A binder for this site on the PUA domain-containing protein from Candidatus Bathyarchaeota faced a mixed chemical problem. Exposed aromatic rings and a proline, which can be buried against nonpolar groups, lay among acidic and basic side chains, which are costly to remove from water without a polar partner. All structures and binding outcomes described here were computed, and none was measured.

Target sequence: MIMKDLQKIRAVADYQFGKNTGTKMFPDTVRIVFSKNTGKIRHIFLEDQLLATMRPTTGLFVLTIAGAQRLTHEVIPLRLWVKLVDYAEPFVAKGRSAFAKHVIDADENIRPKDEVVILDSENNVLAVGKALLSGTEMKAFTRGIAVRVRRGVTEKS

Starting minibinder, 67 residues: DKEEEAKRVKAALDFSIKFFEENPEMSSPPEINFFKELRAAPEKYTLKDVINLFFHLVRKALKRLAQ

Here is the predicted structure of the unmutated complex.
């Protein structure tokens, strides 16, 4: 692993998920996998767990469940989080998208298209996905999808 | 089959609604209303979905009451 590449993924994490995220999320023991087609950074592993994939079109990360769990455990303050009402939790954990009416709180810095982490009331990861509303809109709206879930924590592989 | 699964789902939802209505310290009106929303379209859910939801909410309630 080249130090330049580690510095790059840490810088992108700081930009996307907040100040000081990169060093916490990506220790120097991570394994970086490159795209054979473009030579660009593609996957980041820690201890053989895939944490994140870098999107080629935006250069930003999408998170695995394991990556989101590490983010929520290691980074203070956490950014880009969404919290749901208790009764919506099992359905979102299985991969169903989160409706705005079920959001009880959200990071107000969320913008549409952001990668977000959906949490239960104890800050356990329920799911990861793409915000369709801003953080302010998620808290205010009673209709529509707030987060298009890409993967729920109990979803079968 | 789907018709038999829907019958079981209906029964589980009816039980869940009755349970929480009879134990008001363990639920809230939004939770009971959510079970009623599921009951209006039971074919969209499995028996496992309903059982998991029921015990999820019971566990949360018992944790709250123990504090």
């Amino acid at each position: 692993m080249i130090m330049k590449d580690l510095q790059k993924i840490r810088a992108v994490a700081d930009y996307q998920f907040g100040k000081n995220t990169g060093t916490k999320m990506f220790p120097d023991t991570v394994r970086i996998v490159f795209s054979k087609n473009t030579g660009k950074i593609r996957h980041i592993f820690l201890e053989d767990q895939l944490l994140a994939t870098m999107r080629p079109t935006t250069g930003l990360f999408v998170l695995t469940i394991a990556g989101a769990q590490r983010l929520t455990h290691e980074v203070i303050p956490l950014r880009l989080w969404v919290k749901l009402v208790d009764y919506a939790e099992p359905f979102v954990a299985k991969g169903r998208s989160a409706f705005a009416k079920h959001v009880i709180d959200a990071d107000e810095n969320i913008r549409p298209k952001d990668e977000v982490v959906i949490l239960d009331s104890e800050n356990n990861v329920l799911a990861v996905g793409k915000a369709l509303l801003s953080g302010t809109e998620m808290k205010a709206f009673t209709r529509g999808i707030a987060v298009r879930v890409r993967r729920g924590v109990t979803e079968k592989s | 089959d789907k018709e038999e699964e829907a019958k079981r789902v209906k029964a589980a939802l009816d039980f869940s609604i009755k349970f929480f209505e009879e134990n008001p310290e363990m639920s809230s009106p939004p939770e009971i209303n959510f079970f009623k929303e599921l009951r209006a379209a039971p074919e969209k859910y499995t028996l496992k979905d309903v059982i998991n939801l029921f015990f999820h909410l019971v566990r949360k309630a018992l944790k709250r009451l123990a504090q």

In the starting model, binder Phe34, Tyr45, Asp49, Leu53 and Leu57 together covered target Tyr87 and Phe91, while binder His56 lay against target Glu89 and Pro90. Salt bridges joined binder Glu37, Asp49 and Lys63 to target Lys101, Lys94 and Glu122, respectively, and binder Lys60 to target Asp86 and Glu89. A script chose each round's mutations and applied them to the running best.

## Round 1: E37Y

The E37Y variant was predicted to bind far less strongly than the starting design. Binder Glu37, in helix 2, had formed a salt bridge with target Lys101, and the variant could not be placed reliably on the target. Replacing that carboxylate with a bulky neutral ring was the likely cause, and Glu37 was kept.

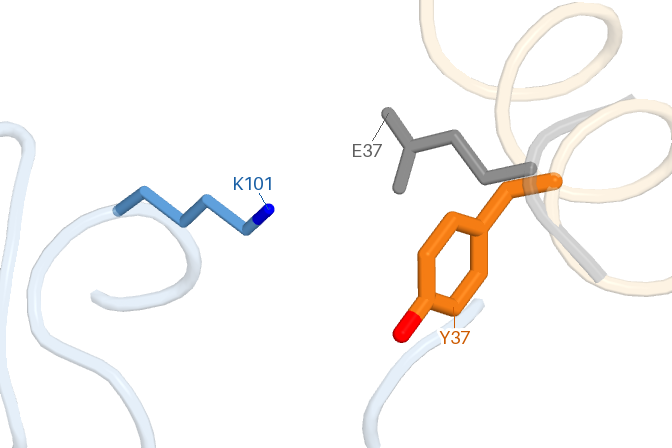
E37Y near target Lys101, with the old side chain in gray, the new one in orange and the target residue in blue. In every panel, a dashed line is a polar contact in that particular model; a bond that most other predictions lack is treated as absent in the text.

## Round 2: F34S+Y45Q+K63Q

When F34S+Y45Q+K63Q was put into the binder, predicted affinity fell sharply. Binder Phe34 in helix 2 had contacted target Tyr87 and Phe91, loop residue Tyr45 had touched Phe91, and Lys63 in helix 3 had paired with target Glu122. No dependable complex emerged without these rings and this charge, although their effects could not be separated. The variant was discarded.

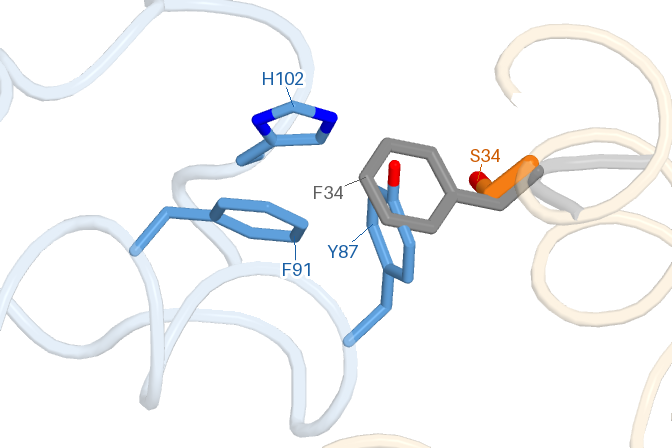
F34S with target Tyr87, Phe91 and His102.

## Round 3: E31M

For E31M, the affinity prediction was up. Binder Glu31, in helix 2, had sat close to the similarly charged target Asp86, whereas Met31 rested against target Tyr87. The flexible nonpolar side chain probably both relieved repulsion and helped cover the ring.

Binder Pro30 also gained contact with target Tyr87, and binder Leu53 with target Pro90. Binder Asp49 stopped touching target Phe91, and binder Lys60 lost its salt bridge to Asp86. The variant became the running best.

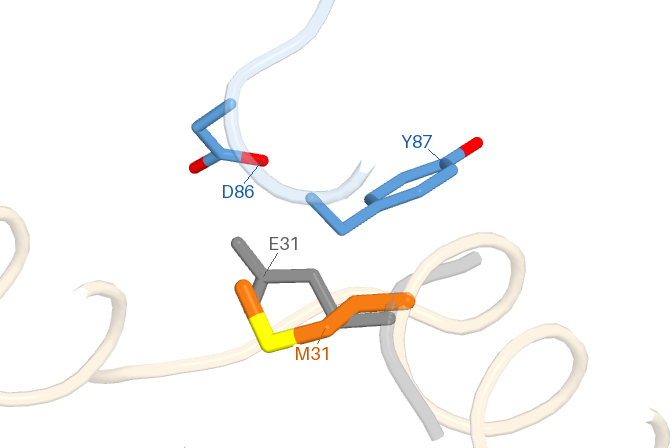
E31M beside target Asp86 and Tyr87.

## Round 4: K63N

The K63N variant was expected to bind about as strongly as the running best. Binder Lys63, late in helix 3, had touched target Glu122 and formed a salt bridge with it, while the shorter, neutral asparagine made no lasting contact. The ion pair apparently added little, as is common where water competes for the charges. The mutation was not carried forward.

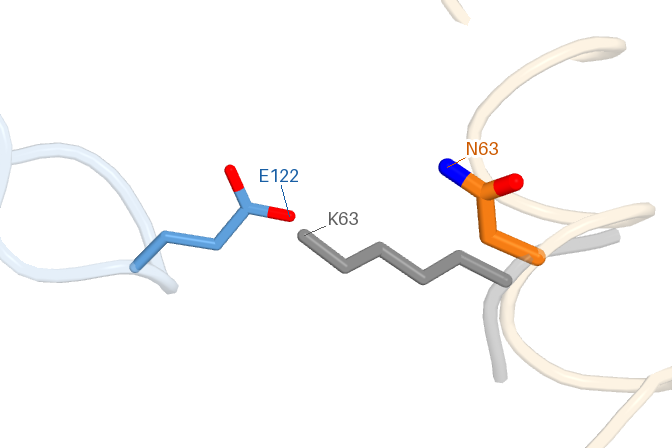
K63N near target Glu122.

## Round 5: F34I+D49E+L57Y

With F34I+D49E+L57Y in the binder, computed affinity dropped steeply. The mutations removed the ring that met target Tyr87 and Phe91, lengthened the helix 3 acid paired with target Lys94, and enlarged the helix 3 leucine that touched target Asp86 and Tyr87. Any of these could have spoiled the fit. The variant had no trustworthy bound arrangement and was rejected.

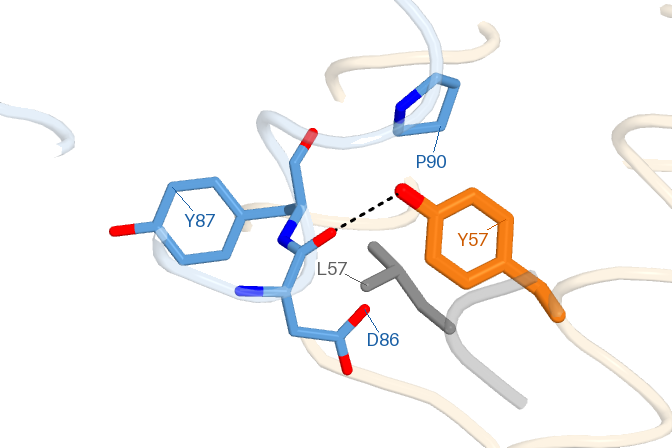
L57Y with target Asp86, Tyr87 and Pro90.

## Round 6: L38F+L57W+R59K

For L38F+L57W+R59K, predicted affinity was far down. Binder Leu38 in helix 2 had only grazed target Phe91, Leu57 had lain against target Asp86 and Tyr87, and Arg59 in helix 3 had made no lasting contact. Crowding by the larger rings was plausible, but the variant's placement was too uncertain to show it. The running best stood.

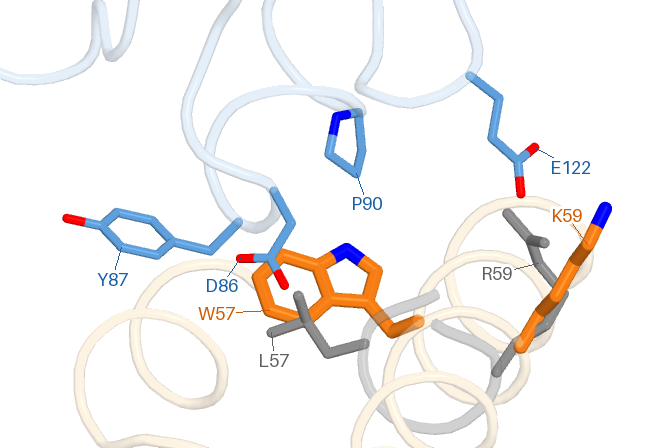
L57W+R59K with target Asp86, Tyr87, Pro90 and Glu122.

## Round 7: L38Y+L53S+L57F

The L38Y+L53S+L57F variant was modelled as binding much less strongly. Binder Leu53, in helix 3, had spanned target Tyr87, Pro90 and Phe91, a surface that a small polar serine would cover poorly. Rings also replaced binder Leu38 and Leu57 beside this patch, so serine could not be blamed alone. No reliable complex was obtained, and the leucines stayed.

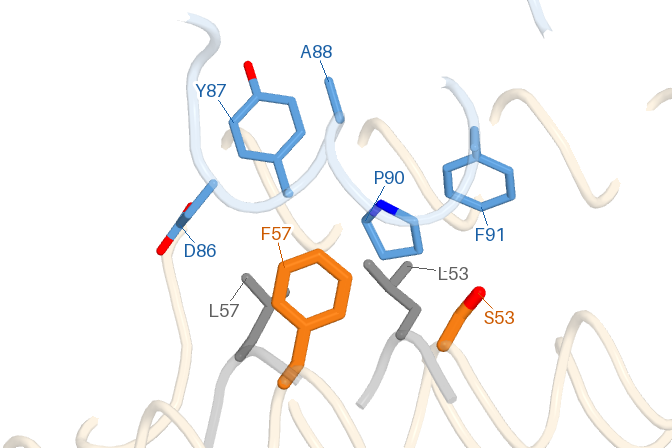
L53S+L57F with target Asp86, Tyr87, Pro90 and Phe91.

## Round 8: P30E

When P30E was introduced, predicted affinity held about level. Binder Pro30, in helix 2, had leaned on target Tyr87, and glutamate did the same, perhaps through the nonpolar part of its side chain. The contact did not appear to require proline, but the mutation offered no clear gain and was not adopted.

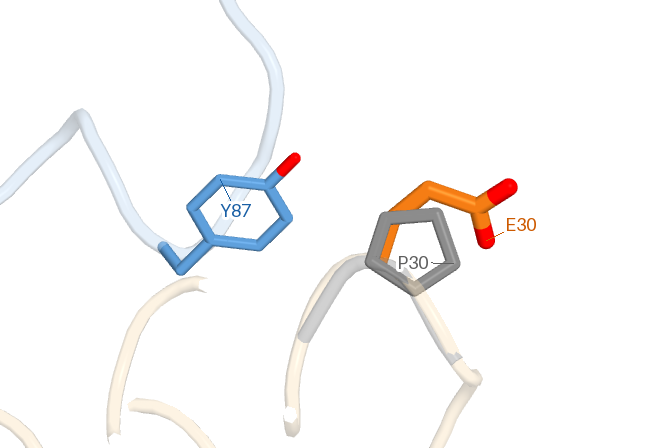
P30E beside target Tyr87.

## Round 9: K18N+F34Y+Y45F+I51L

For K18N+F34Y+Y45F+I51L, the affinity prediction was down. Binder Tyr34 kept the contact with target Tyr87 but exchanged Phe91 for His102, and binder Phe45 touched target Arg96 as well as Phe91. Binder positions 18 in helix 1 and 51 in helix 3 had no stable target contact before or after.

Target Phe91 gained binder Leu38 and Asp49 as neighbours but lost Leu53, and binder Lys44 made a backbone hydrogen bond to target Arg96. These contacts did not explain the decline, and the set was dropped.

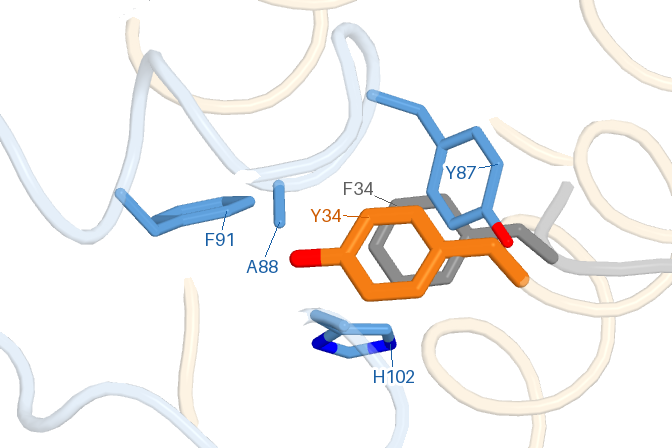
F34Y with target Tyr87, Ala88, Phe91 and His102.

## Round 10: K7R+R8K+N33D+F34Y

The K7R+R8K+N33D+F34Y variant was predicted to bind more strongly. Binder Tyr34 again traded target Phe91 for His102 while keeping Tyr87, and binder Leu38 and Asp49 replaced Leu53 against Phe91. Binder positions 7 and 8 in helix 1 and 33 in helix 2 made no persistent target contact in either form.

A hydroxyl-bearing ring might suit a histidine neighbour, but F34Y had also been present in round 9, so the accompanying mutations evidently mattered. All four mutations joined E31M in the running best.

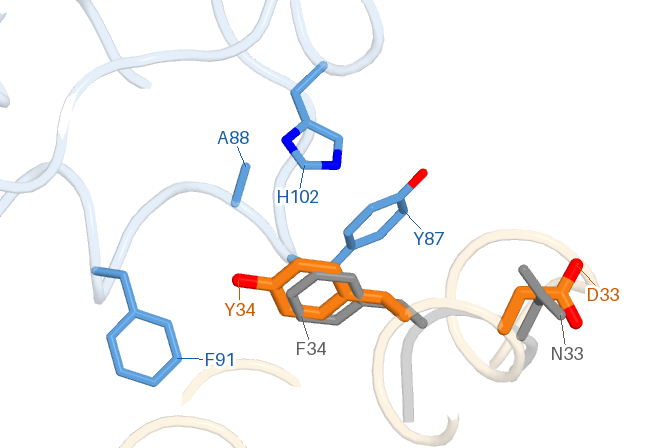
N33D+F34Y with target Tyr87, Ala88, Phe91 and His102.

## Round 11: Y34F+E37P+D49N+K60S

When Y34F+E37P+D49N+K60S was put into the binder, modelled affinity fell a long way. Besides removing the hydroxyl from binder Tyr34, the set eliminated the charges that had paired with target Lys101, Lys94 and Glu89. Proline may also have distorted helix 2. The variant could not be positioned with confidence and was discarded.

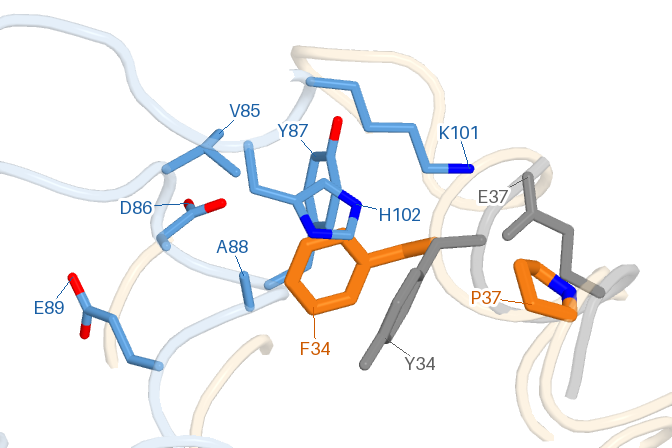
Y34F+E37P, laid onto the earlier design's pose, with target residues including Tyr87, Lys101 and His102.

## Round 12: E37D+D49E+L53R+L57M

For E37D+D49E+L53R+L57M, computed affinity was sharply down. The binder's acids kept their charge but changed their reach toward target Lys101 and Lys94. Charged arginine replaced the leucine on target Tyr87 and Pro90, and methionine replaced the one on Asp86 and Tyr87. Burying a charge was a plausible penalty, though no cause was isolated and no dependable complex was found. None of the mutations was kept.

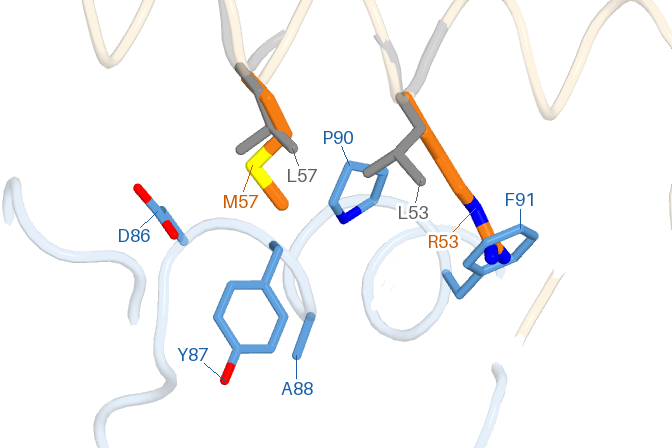
L53R+L57M, laid onto the earlier design's pose, with target Asp86, Tyr87, Pro90 and Phe91.

## Round 13: L38F

The L38F variant was expected to bind far less strongly. Binder Phe38 lay against target Phe91 as leucine had, and binder Tyr34 gained a contact with the same ring, so the contacts left the loss unexplained. The larger, more rigid side chain may have fitted poorly at this helix 2 position. Leu38 was retained.

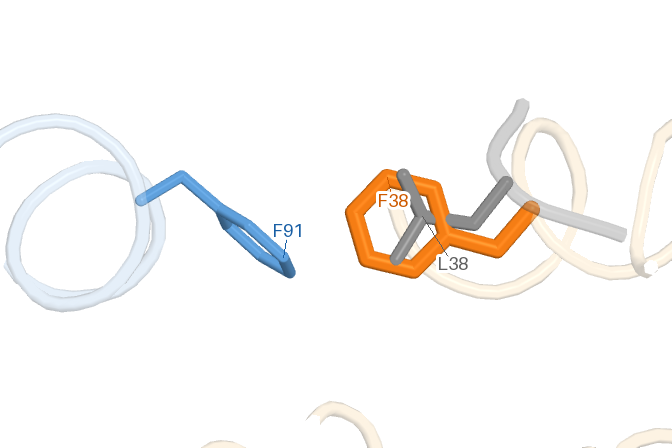
L38F beside target Phe91.

## Round 14: D1N+M26L+F35M

With D1N+M26L+F35M in the binder, predicted affinity rose. Neither loop positions 1 and 26 nor helix 2 position 35 contacted the target consistently, before or after. Binder Asp49 added packing against target Lys94, while binder Leu53 lost contact with target Tyr87, Leu57 with target Asp86, and Lys60 lost its hydrogen bond to target Ser121.

These shifts did not account for the gain, which may have reflected an adjustment within the binder's own fold. All three mutations were carried forward.

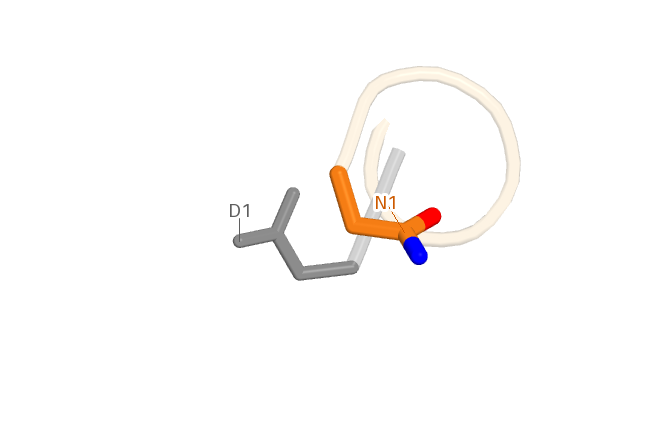
D1N, with no target residue near enough to be drawn.

## Round 15: R7K+Y34F+M35L

For R7K+Y34F+M35L, the affinity prediction was down. Binder Tyr34 had touched target Tyr87, Ala88 and His102, and Phe34 exchanged Ala88 for Phe91. Binder Leu53 also returned to Phe91, while binder Asp49 lost its packing against target Phe91 and Lys94. Binder positions 7 and 35 still lacked stable target contacts. The result was consistent with a preference for tyrosine at position 34 without isolating it, and the running best stood.

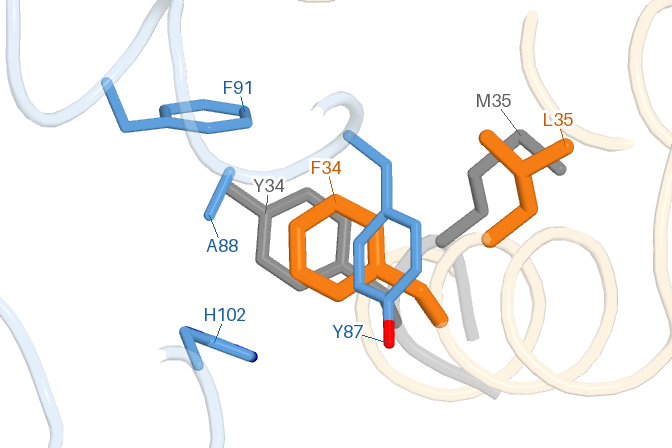
Y34F+M35L with target Tyr87, Ala88, Phe91 and His102.

## Round 16: E37I

The E37I variant was predicted to bind much less strongly. Binder Ile37 only brushed target Lys101, where glutamate had formed a salt bridge. Because E37Y had also fared badly alone, the missing negative charge was the likeliest shared cause. Glu37 was kept.

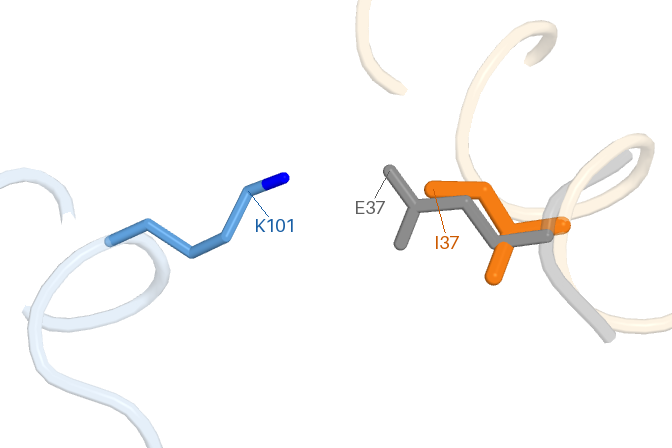
E37I near target Lys101.

## The resulting design

The best design overall came from round 14 and carried D1N+K7R+R8K+M26L+E31M+N33D+F34Y+F35M. It was predicted to bind far more strongly than the starting design, with a confidently modelled interface.

Final sequence: NKEEEARKVKAALDFSIKFFEENPELSSPPMIDYMKELRAAPEKYTLKDVINLFFHLVRKALKRLAQ

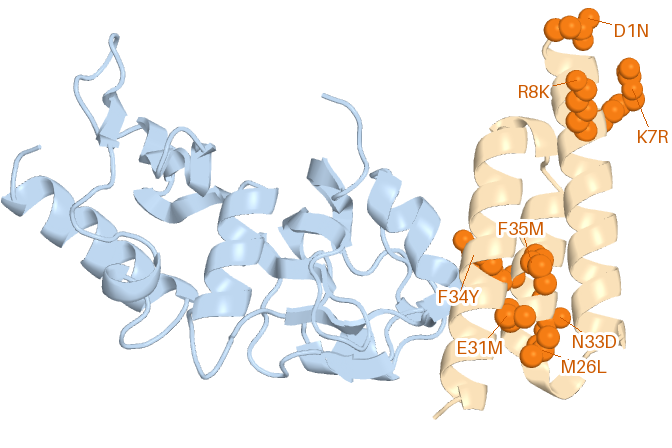
The whole final complex, with the target in pale blue, the binder in pale orange and side chains that differ from the start as orange spheres.

The predictions favored closely fitted nonpolar cover for target Tyr87, Pro90 and Phe91. Binder Pro30, Met31, Tyr34 and Leu57 surrounded Tyr87, Leu53 and His56 covered Pro90, and Tyr45 and Asp49 met Phe91. Methionine in place of an acid at binder position 31 was the only gain traced to a single mutation. An aromatic residue at 34 and leucines at 53 and 57 also appeared preferable, though they were varied only in combination.

Around this patch, the predictions favored complementary charges, most clearly binder Glu37 opposite target Lys101. The final model also paired binder Asp49, Lys60 and Arg64 with target Lys94, Glu89 and Asp86, respectively, and binder His56 formed a hydrogen bond to the Asp86 backbone. Binder positions 30 and 63 tolerated the replacements tried. The changes to avoid, by these predictions, were an acid at binder position 31, a neutral residue at 37, phenylalanine at 38 and, less certainly, polar residues at 53 or bulky rings at 57.